Researcher: The target is Mini-ribonuclease 3 from Listeria monocytogenes serovar 1/2a: MAEVKEYKQLNGLALAYMGDAVYEKFIREYLLAAGKTKPNQLHKTATKFVSAKGQAVALKAMIAEGFLTEEEDRIAKRGRNAKSYTVPKNTDPGTYSMSTSFEAVLGYLYLAGEMERLQEWMEKALEIVEKGVETN

The starting binder is this nanobody: EVKLVESGGGLVQPGGSLRLSCAASGFISNINVMGWYRQTPGKQRDLVADIIPVGDTDYGDSVKGRFTISRDNTKNTVYLQMNSLKPEDTAVYYCARKEYKNYKMDEYWGQGTQVTVSS

Modelled complex:
């Protein structure tokens, strides 16, 4: 396992690897706390948030609102600039790049121990995805 | 603070239909669950149906196929369409809203509306 103290040197894909797990955990906790316990529905509903599309929607809105700090913007660029060996079959490259950026920032905040900011990010992203469904 | 106002209860014959409404007012989080619970005298409140903003729903076993929950997020209102009503559906129906923030679910409850199915 890479030395956690060197998290500032991790590339965008490595940060996104951690961020993927962190966000998945948060969404699962939310759905269970909301009383959703049926496995089929849990998976289907979670995908609306954790999919590349859901994450890209959230990050685009967060950037437009000026939500990111300068440091977070630099980390997001690291994720956007990361080259993936494979792009998921049903995801366009721009959406995948944005989702990787989203996850990279979450991974960075987690490894940095910035738990309050991490929570703010994940709650903001969840709100954006749910608000977007409400408006059409 | 969120306040919930239920309406649409009443007396109906078996096989009939009712539509309950619950209007939320005050500050409202986009991270929430709204739903309906029912209670008969001497018993605990039971889940009837709930819904989150992305449209995922859950139903109590005894009402599946007969009741439909929906929401209009622009009006902050949730609806329960109750069809094929049975005497066993007689209860006080409560609207509930659970808001998620900072790892915490805060619950808000309406005052309840009586539904009576009388043969």
């Amino acid at each position: 396992m890479a030395e956690v103290k060197e998290y500032k040197q991790l590339n965008g894909l490595a940060l996104a690897y951690m961020g993927d797990a962190v966000y998945e955990k948060f969404i699962r906790e939310y759905l269970l706390a909301a009383g959703k316990t049926k496995p089929n529905q849990l998976h289907k509903t979670a995908t609306k948030f954790v999919s590349a599309k859901g994450q890209a929607v959230a990050l685009k809105a967060m950037i437009a609102e000026g939500f990111l700090t300068e440091e977070e913007d630099r980390i997001a660029k690291r994720g956007r600039n990361a080259k993936s060996y494979t792009v998921p079959k049903n995801t366009d490259p721009g959406t995948y790049s944005m989702s990787t950026s989203f996850e990279a920032v979450l991974g960075y905040l987690y490894l940095a121990g910035e738990m309050e900011r991490l929570q703010e990010w994940m709650e903001k992203a969840l709100e954006i995805v749910e608000k977007g469904v409400e408006t059409n | 603070e969120v306040k919930l106002v239920e309406s649409g209860g009443g007396l109906v014959q078996p096989g009939g239909s009712l539509r309950l409404s619950c209007a939320a007012s005050g500050f409202i989080s986009n991270i929430n669950v709204m739903g309906w619970y029912r209670q008969t005298p001497g018993k605990q409140r039971d889940l009837v149906a709930d819904i989150i903003p992305v449209g995922d729903t859950d139903y109590g076993d005894s009402v599946k196929g007969r009741f439909t929950i929906s929401r209009d997020n622009t009006k902050n209102t949730v609806y329960l369409q109750m069809n094929s009503l049975k005497p066993e559906d007689t209860a006080v129906y409560y609207c509930a809203r659970k808001e998620y923030k900072n790892y915490k679910m805060d619950e808000y409850w309406g005052q309840g509306t009586q539904v009576t199915v009388s043969s």

What is the site like?

Modeller: It is mostly helical, with hydrophobic target residues such as Phe26, Tyr30, Phe49 and Val133 set among glutamates and lysines. Every structure and binding outcome here is computed rather than measured. Numbering is sequential along each chain, with no antibody scheme. Each round starts from the template, the best design so far.

Researcher: What does swapping the binder's Asn30 to Gly do in CDR1?

Modeller: It is predicted to be deleterious, so the starting design stays. Neither version settles into a reliable position on the target, so contacts cannot explain the difference.

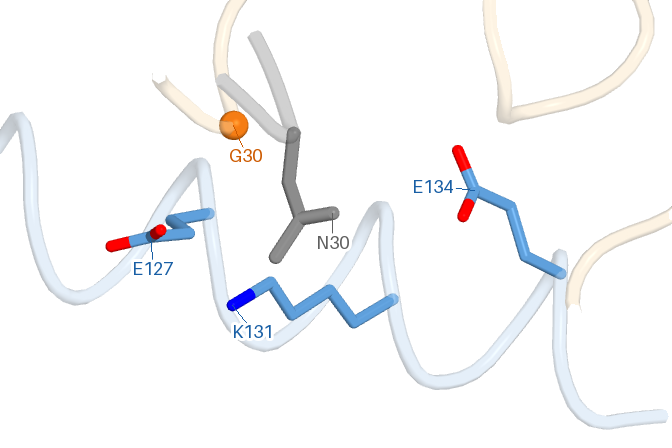
Asn30 to Gly near target Glu127, Lys131 and Glu134, with the old side chain gray, the new one orange and target residues blue. These views use one predicted model apiece and draw its polar contacts as dashes; the discussion ignores those that don't recur across predictions.

Researcher: And Tyr100 to Trp, in CDR3?

Modeller: Computed binding goes up, and Trp100 enters the template. The binder's placement is uncertain with tyrosine, whereas tryptophan rests against target Glu29, Tyr30 and Ala33. Its broader ring probably covers enough of this helix to anchor the loop.

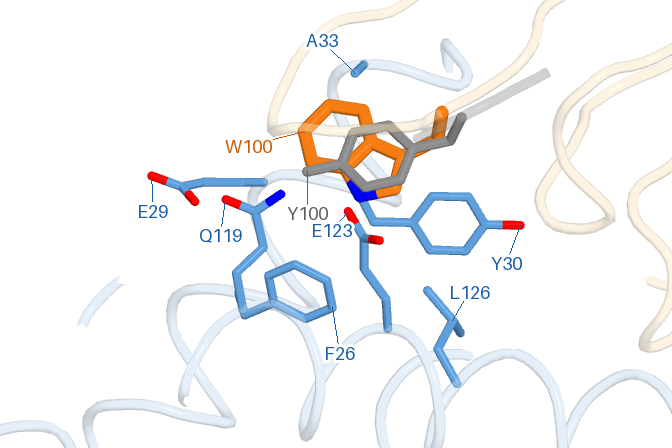
Tyr100 to Trp, with target residues including Phe26, Glu29, Tyr30 and Ala33.

Researcher: What about Val54 to Ile, in CDR2?

Modeller: That is expected to enhance affinity and is carried forward. Both side chains lie against target Lys48, Phe49, Glu130 and Val133, though valine's backbone hydrogen bond to Lys48 disappears. Isoleucine's extra carbon may fill this partly hydrophobic patch well enough to outweigh the loss.

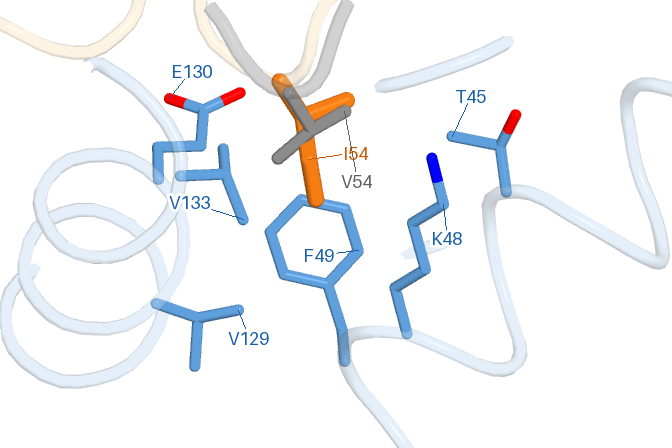
Val54 to Ile, among target Lys48, Phe49, Val129, Glu130 and Val133.

Researcher: Suppose Ile54 to Val comes with Asp56 to Phe, also in CDR2.

Modeller: The pair is predicted to be neutral, leaving the template alone. Val54 regains its backbone bond to target Lys48. Phe56 gives up aspartate's hydrogen bond to target Thr45 but spreads across Lys36, Gln41, Leu42 and Thr45. Elsewhere, binder Lys101 loses its salt bridge to target Glu123. Since valine alone ranks below isoleucine, the ring's packing may be compensating.

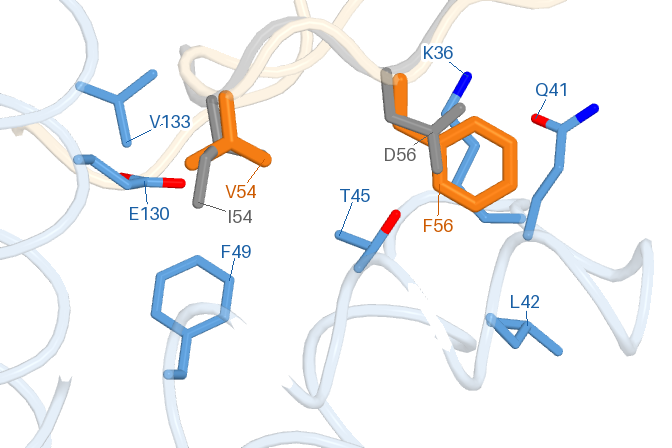
Ile54 to Val and Asp56 to Phe, with target Lys36, Gln41, Leu42, Thr45 and Phe49.

Researcher: How do Pro53 to Arg and Asp56 to Ser fare in that loop?

Modeller: Computed binding hardly moves, and neither is kept. Arg53 retains proline's contact with target Glu130 and adds a salt bridge to Glu134. Ser56 hydrogen-bonds to target Lys36 and Gln41 instead of Thr45. However, salt bridges from binder Asp58 to target Lys38 and binder Lys101 to target Glu123 vanish, perhaps cancelling the gains.

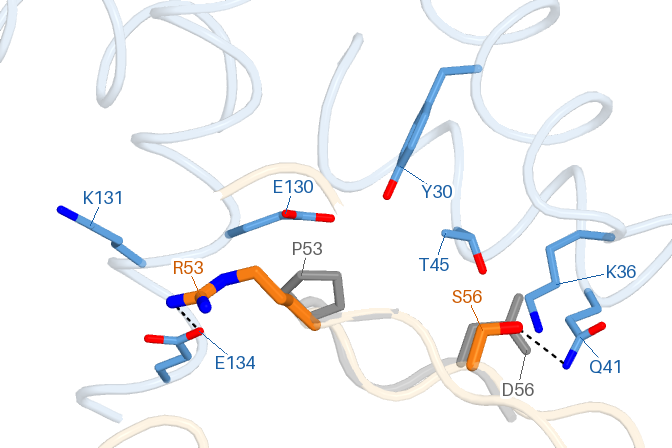
Pro53 to Arg and Asp56 to Ser, with target Lys36, Gln41, Thr45, Glu130 and Glu134.

Researcher: What about Ile31 to Met in CDR1 with Asn102 to Lys in CDR3?

Modeller: This round is predicted to destabilize the complex severely, so the template stands. Ile31 had nestled against target Tyr30, Glu123, Leu126 and Glu127, while Asn102 hydrogen-bonded to target Gln119 and, through the backbone, Glu123. The variant has no dependable placement. Losing either the branched shape or the short amide could be responsible.

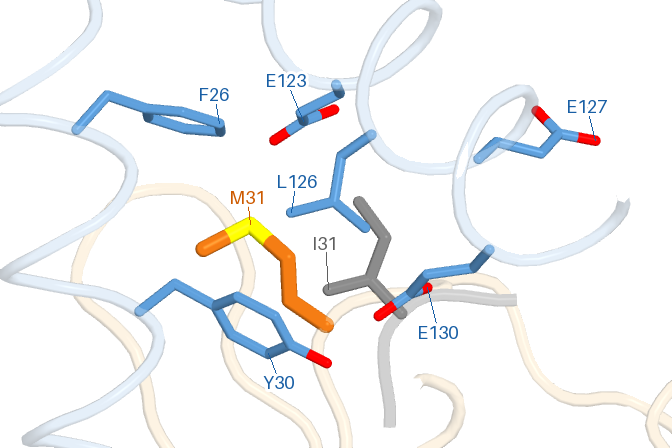
Ile31 to Met, with target residues including Tyr30, Glu123, Leu126 and Glu127.

Researcher: And Ile52 to Leu with Pro53 to Gly, in CDR2?

Modeller: Together they are predicted to boost binding greatly, and both join the template. Leu52 meets target Lys36 as isoleucine did, while Gly53 only grazes Glu130, where proline packed, and Val133. The gains appear elsewhere: binder Asp56 packs against target Thr45 and forms a salt bridge with Lys48, and binder Trp100 reaches target Phe26, although binder Tyr103 leaves target Glu29. Replacing rigid proline may let the loop settle better, but neither swap can take sole credit.

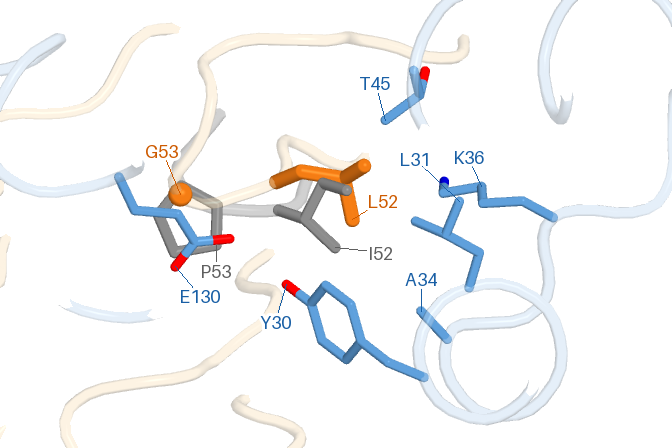
Ile52 to Leu and Pro53 to Gly, with target Tyr30, Lys36, Thr45 and Glu130.

Researcher: What does Gly53 to Arg do alone?

Modeller: Computed binding goes down sharply, so glycine stays. Arginine lies against target Glu130 and forms a salt bridge with Glu134, yet binder Ile31, Ile54 and Met105 lose contact with target Glu127, Val129 and Tyr30, respectively. Glycine's small size or backbone freedom seems to help other residues seat. That fits arginine's earlier neutral round, where there was no glycine to lose.

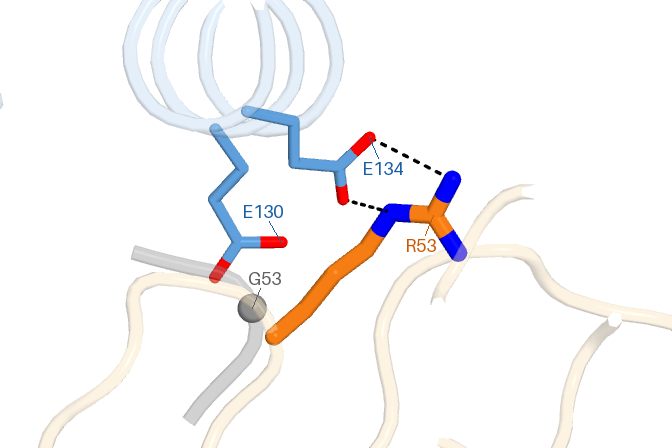
Gly53 to Arg, beside target Glu130 and Glu134.

Researcher: How about Asp56 to Ser, with Lys101 to Gly in CDR3?

Modeller: Expected affinity is about the same, and the template is unchanged. Ser56 keeps the hydrogen bond to target Thr45 but loses the salt bridge to Lys48, and Gly101 gives up the one to target Glu123. New contacts from binder Thr57 to target Gln41, and from framework Asn73 and Thr74 to target Glu134, may compensate. Neither bridge looks essential.

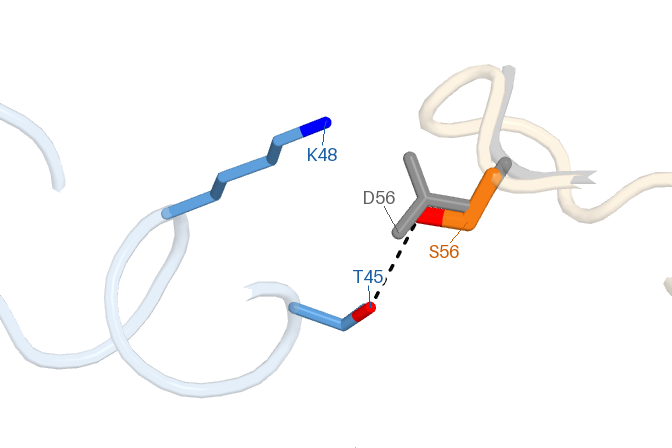
Asp56 to Ser, beside target Thr45 and Lys48.

Researcher: What happens with Leu52 to Asp?

Modeller: It is predicted to be strongly deleterious and is dropped. Leucine lay along target Lys36, whereas with aspartate the binder cannot be placed with confidence. An acid beside a lysine sounds attractive, but much of lysine's side chain is hydrocarbon. This position probably needs nonpolar contact, and partly burying a charge would be costly.

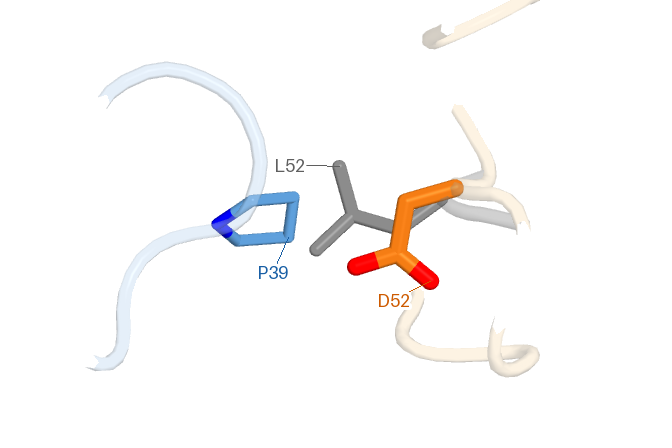
Leu52 to Asp, with the old binder laid onto the new pose and target Pro39 drawn.

Researcher: And Ile54 to Asn together with Asn102 to Lys?

Modeller: They are expected to reduce affinity greatly, so neither is kept. Asn54 still meets target Glu130 and Val133 but loses Lys48, Phe49 and Val129, as might happen with a polar amide on a greasy patch. Lys102 keeps the backbone bond to target Glu123 but touches Gln119 without hydrogen-bonding to it. Both rounds containing Lys102 fare badly, though neither isolates it.

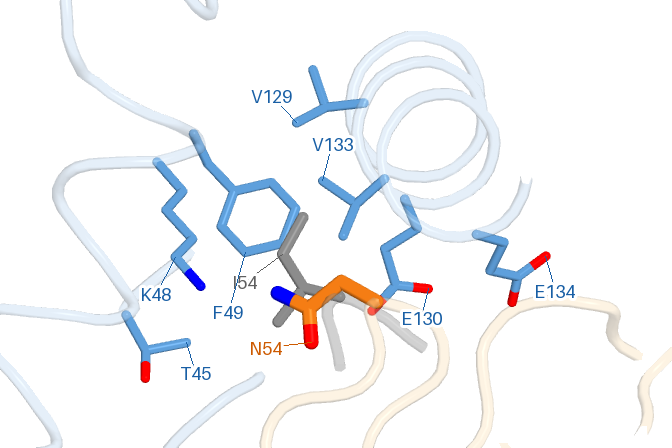
Ile54 to Asn, among target Lys48, Phe49, Val129, Glu130 and Val133.

Researcher: What does Asp56 to Gln change?

Modeller: The swap is predicted to be neutral, and Asp56 remains. Glutamine preserves the hydrogen bond and packing with target Thr45 but lacks the salt bridge to Lys48, again suggesting that charge is optional here. A close approach of like charges, framework Lys64 and target Lys38, also disappears.

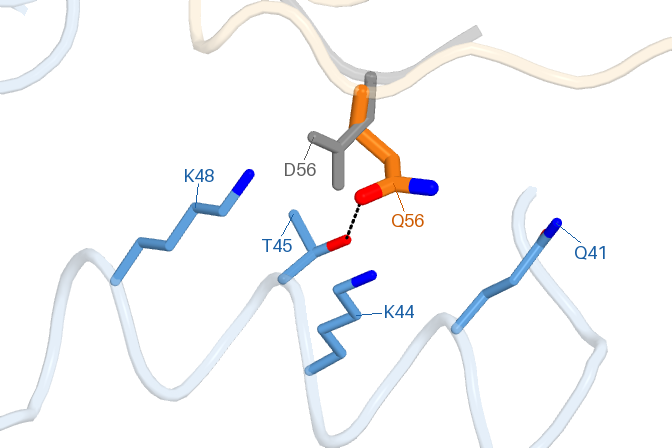
Asp56 to Gln, with target Gln41, Lys44, Thr45 and Lys48.

Researcher: What about Asn30 to Ser?

Modeller: Computed binding holds level, so the template keeps Asn30. Serine touches and hydrogen-bonds to target Glu127 just as asparagine does, so either small polar side chain appears to serve.

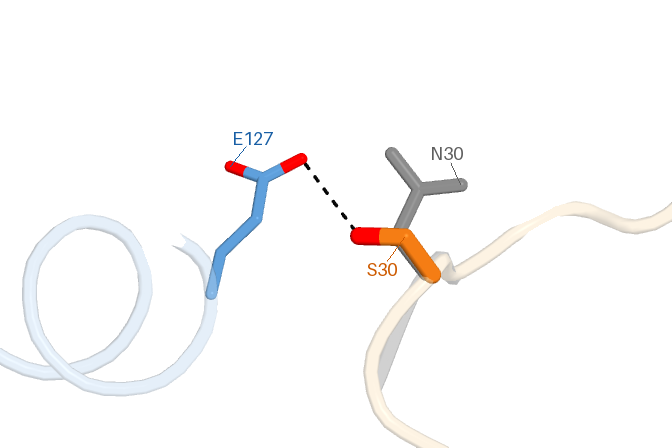
Asn30 to Ser, beside target Glu127.

Researcher: And Thr57 to Ser, in CDR2?

Modeller: Predicted stability of the complex is essentially unchanged, and the swap is not adopted. Threonine only brushes target Gln41, and serine makes no lasting contact, so the lost methyl group probably contributes little.

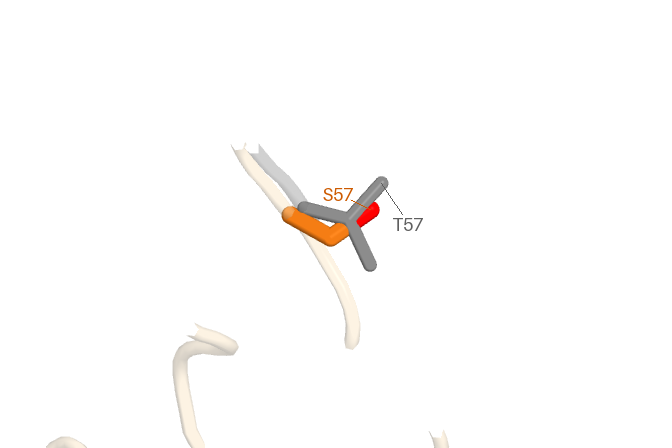
Thr57 to Ser, with no target residue close enough to be drawn.

Researcher: How do Ile31 to Phe and Ile54 to Met fare?

Modeller: They are predicted to diminish binding, and both isoleucines stay. Met54 reaches the same target residues as before. Phe31, however, leaves the patch around target Tyr30 and Leu126 and merely skims Glu130 and Glu134. Binder Asn32 now meets Tyr30, while binder Asn30 loses its hydrogen bond to target Glu127. This suggests the ring displaces CDR1, although a cost from methionine cannot be excluded.

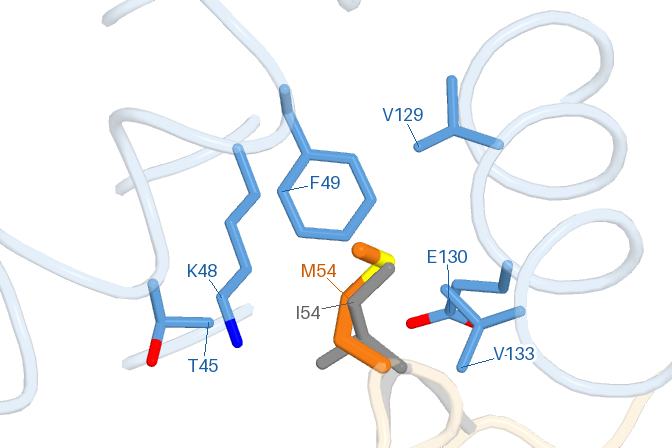
Ile54 to Met, among target Lys48, Phe49, Val129, Glu130 and Val133.

Researcher: What about Leu52 to Phe with Trp100 to Tyr?

Modeller: The pair is predicted to destabilize the complex greatly and is set aside. Phe52 adds target Tyr30, Leu31 and Ala34 to its Lys36 contact. Tyr100 keeps target Phe26 and Tyr30 but trades Glu29 and Ala33 for Glu123 and a hydrogen bond to Gln119. Meanwhile binder Ile31, Val33 and Ile54 lose packing against target Glu123, Ala34 and Val133, respectively. The new contacts may come at the expense of the overall fit, with either swap to blame.

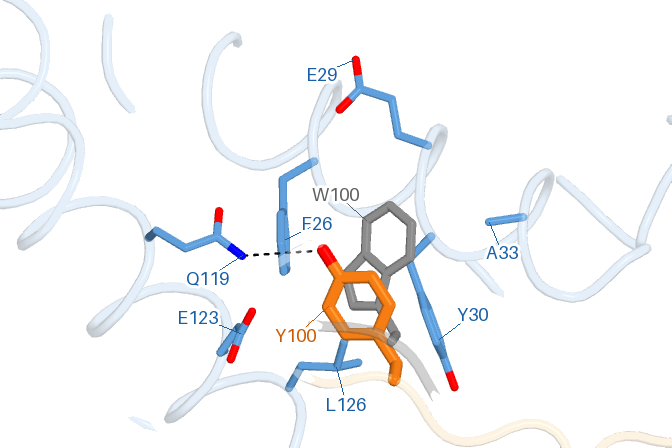
Trp100 to Tyr, with target Phe26, Glu29, Tyr30, Ala33, Gln119 and Glu123.

Researcher: Which design ranks best overall?

Modeller: The one carrying Ile52 to Leu, Pro53 to Gly, Val54 to Ile and Tyr100 to Trp. Its computed binding is far better than the starting design's, and its interface is predicted with moderate confidence.

Its sequence is: EVKLVESGGGLVQPGGSLRLSCAASGFISNINVMGWYRQTPGKQRDLVADILGIGDTDYGDSVKGRFTISRDNTKNTVYLQMNSLKPEDTAVYYCARKEWKNYKMDEYWGQGTQVTVSS

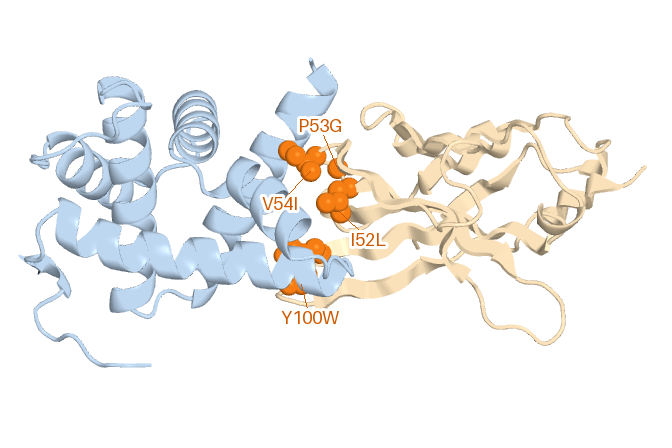
The whole final complex, with the target pale blue, the binder pale orange and side chains that differ from the start as orange spheres.

Researcher: So what does this target want from a binder?

Modeller: The predictions favor well-fitted hydrophobic side chains on all three loops. Binder Trp100 covers target Phe26, Glu29, Tyr30 and Ala33, binder Ile31 sits by target Tyr30 and Leu126, and binder Ile54 lies on target Phe49, Val129 and Val133. In CDR2 they also favor leucine at 52, against target Lys36, paired with glycine at 53.

Polar contacts surround these anchors. Binder position 30 takes asparagine or serine facing target Glu127, position 56 tolerates varied side chains near target Thr45, and position 57 accepts threonine or serine. Binder Asn102, bonded to target Gln119, seems worth keeping. Binder Asp50 and Asp58 pair with target Lys36, and binder Tyr103 and Met105 add packing, though no swap tests these.

The predictions disfavor aspartate at 52, arginine in place of Gly53 and, in the starting design, glycine at 30. From paired swaps only, they also caution against methionine or phenylalanine at 31, phenylalanine at 52, asparagine at 54 and lysine at 102. Overall, they favor preserving the fit of the hydrophobic anchors over adding a salt bridge that disturbs it.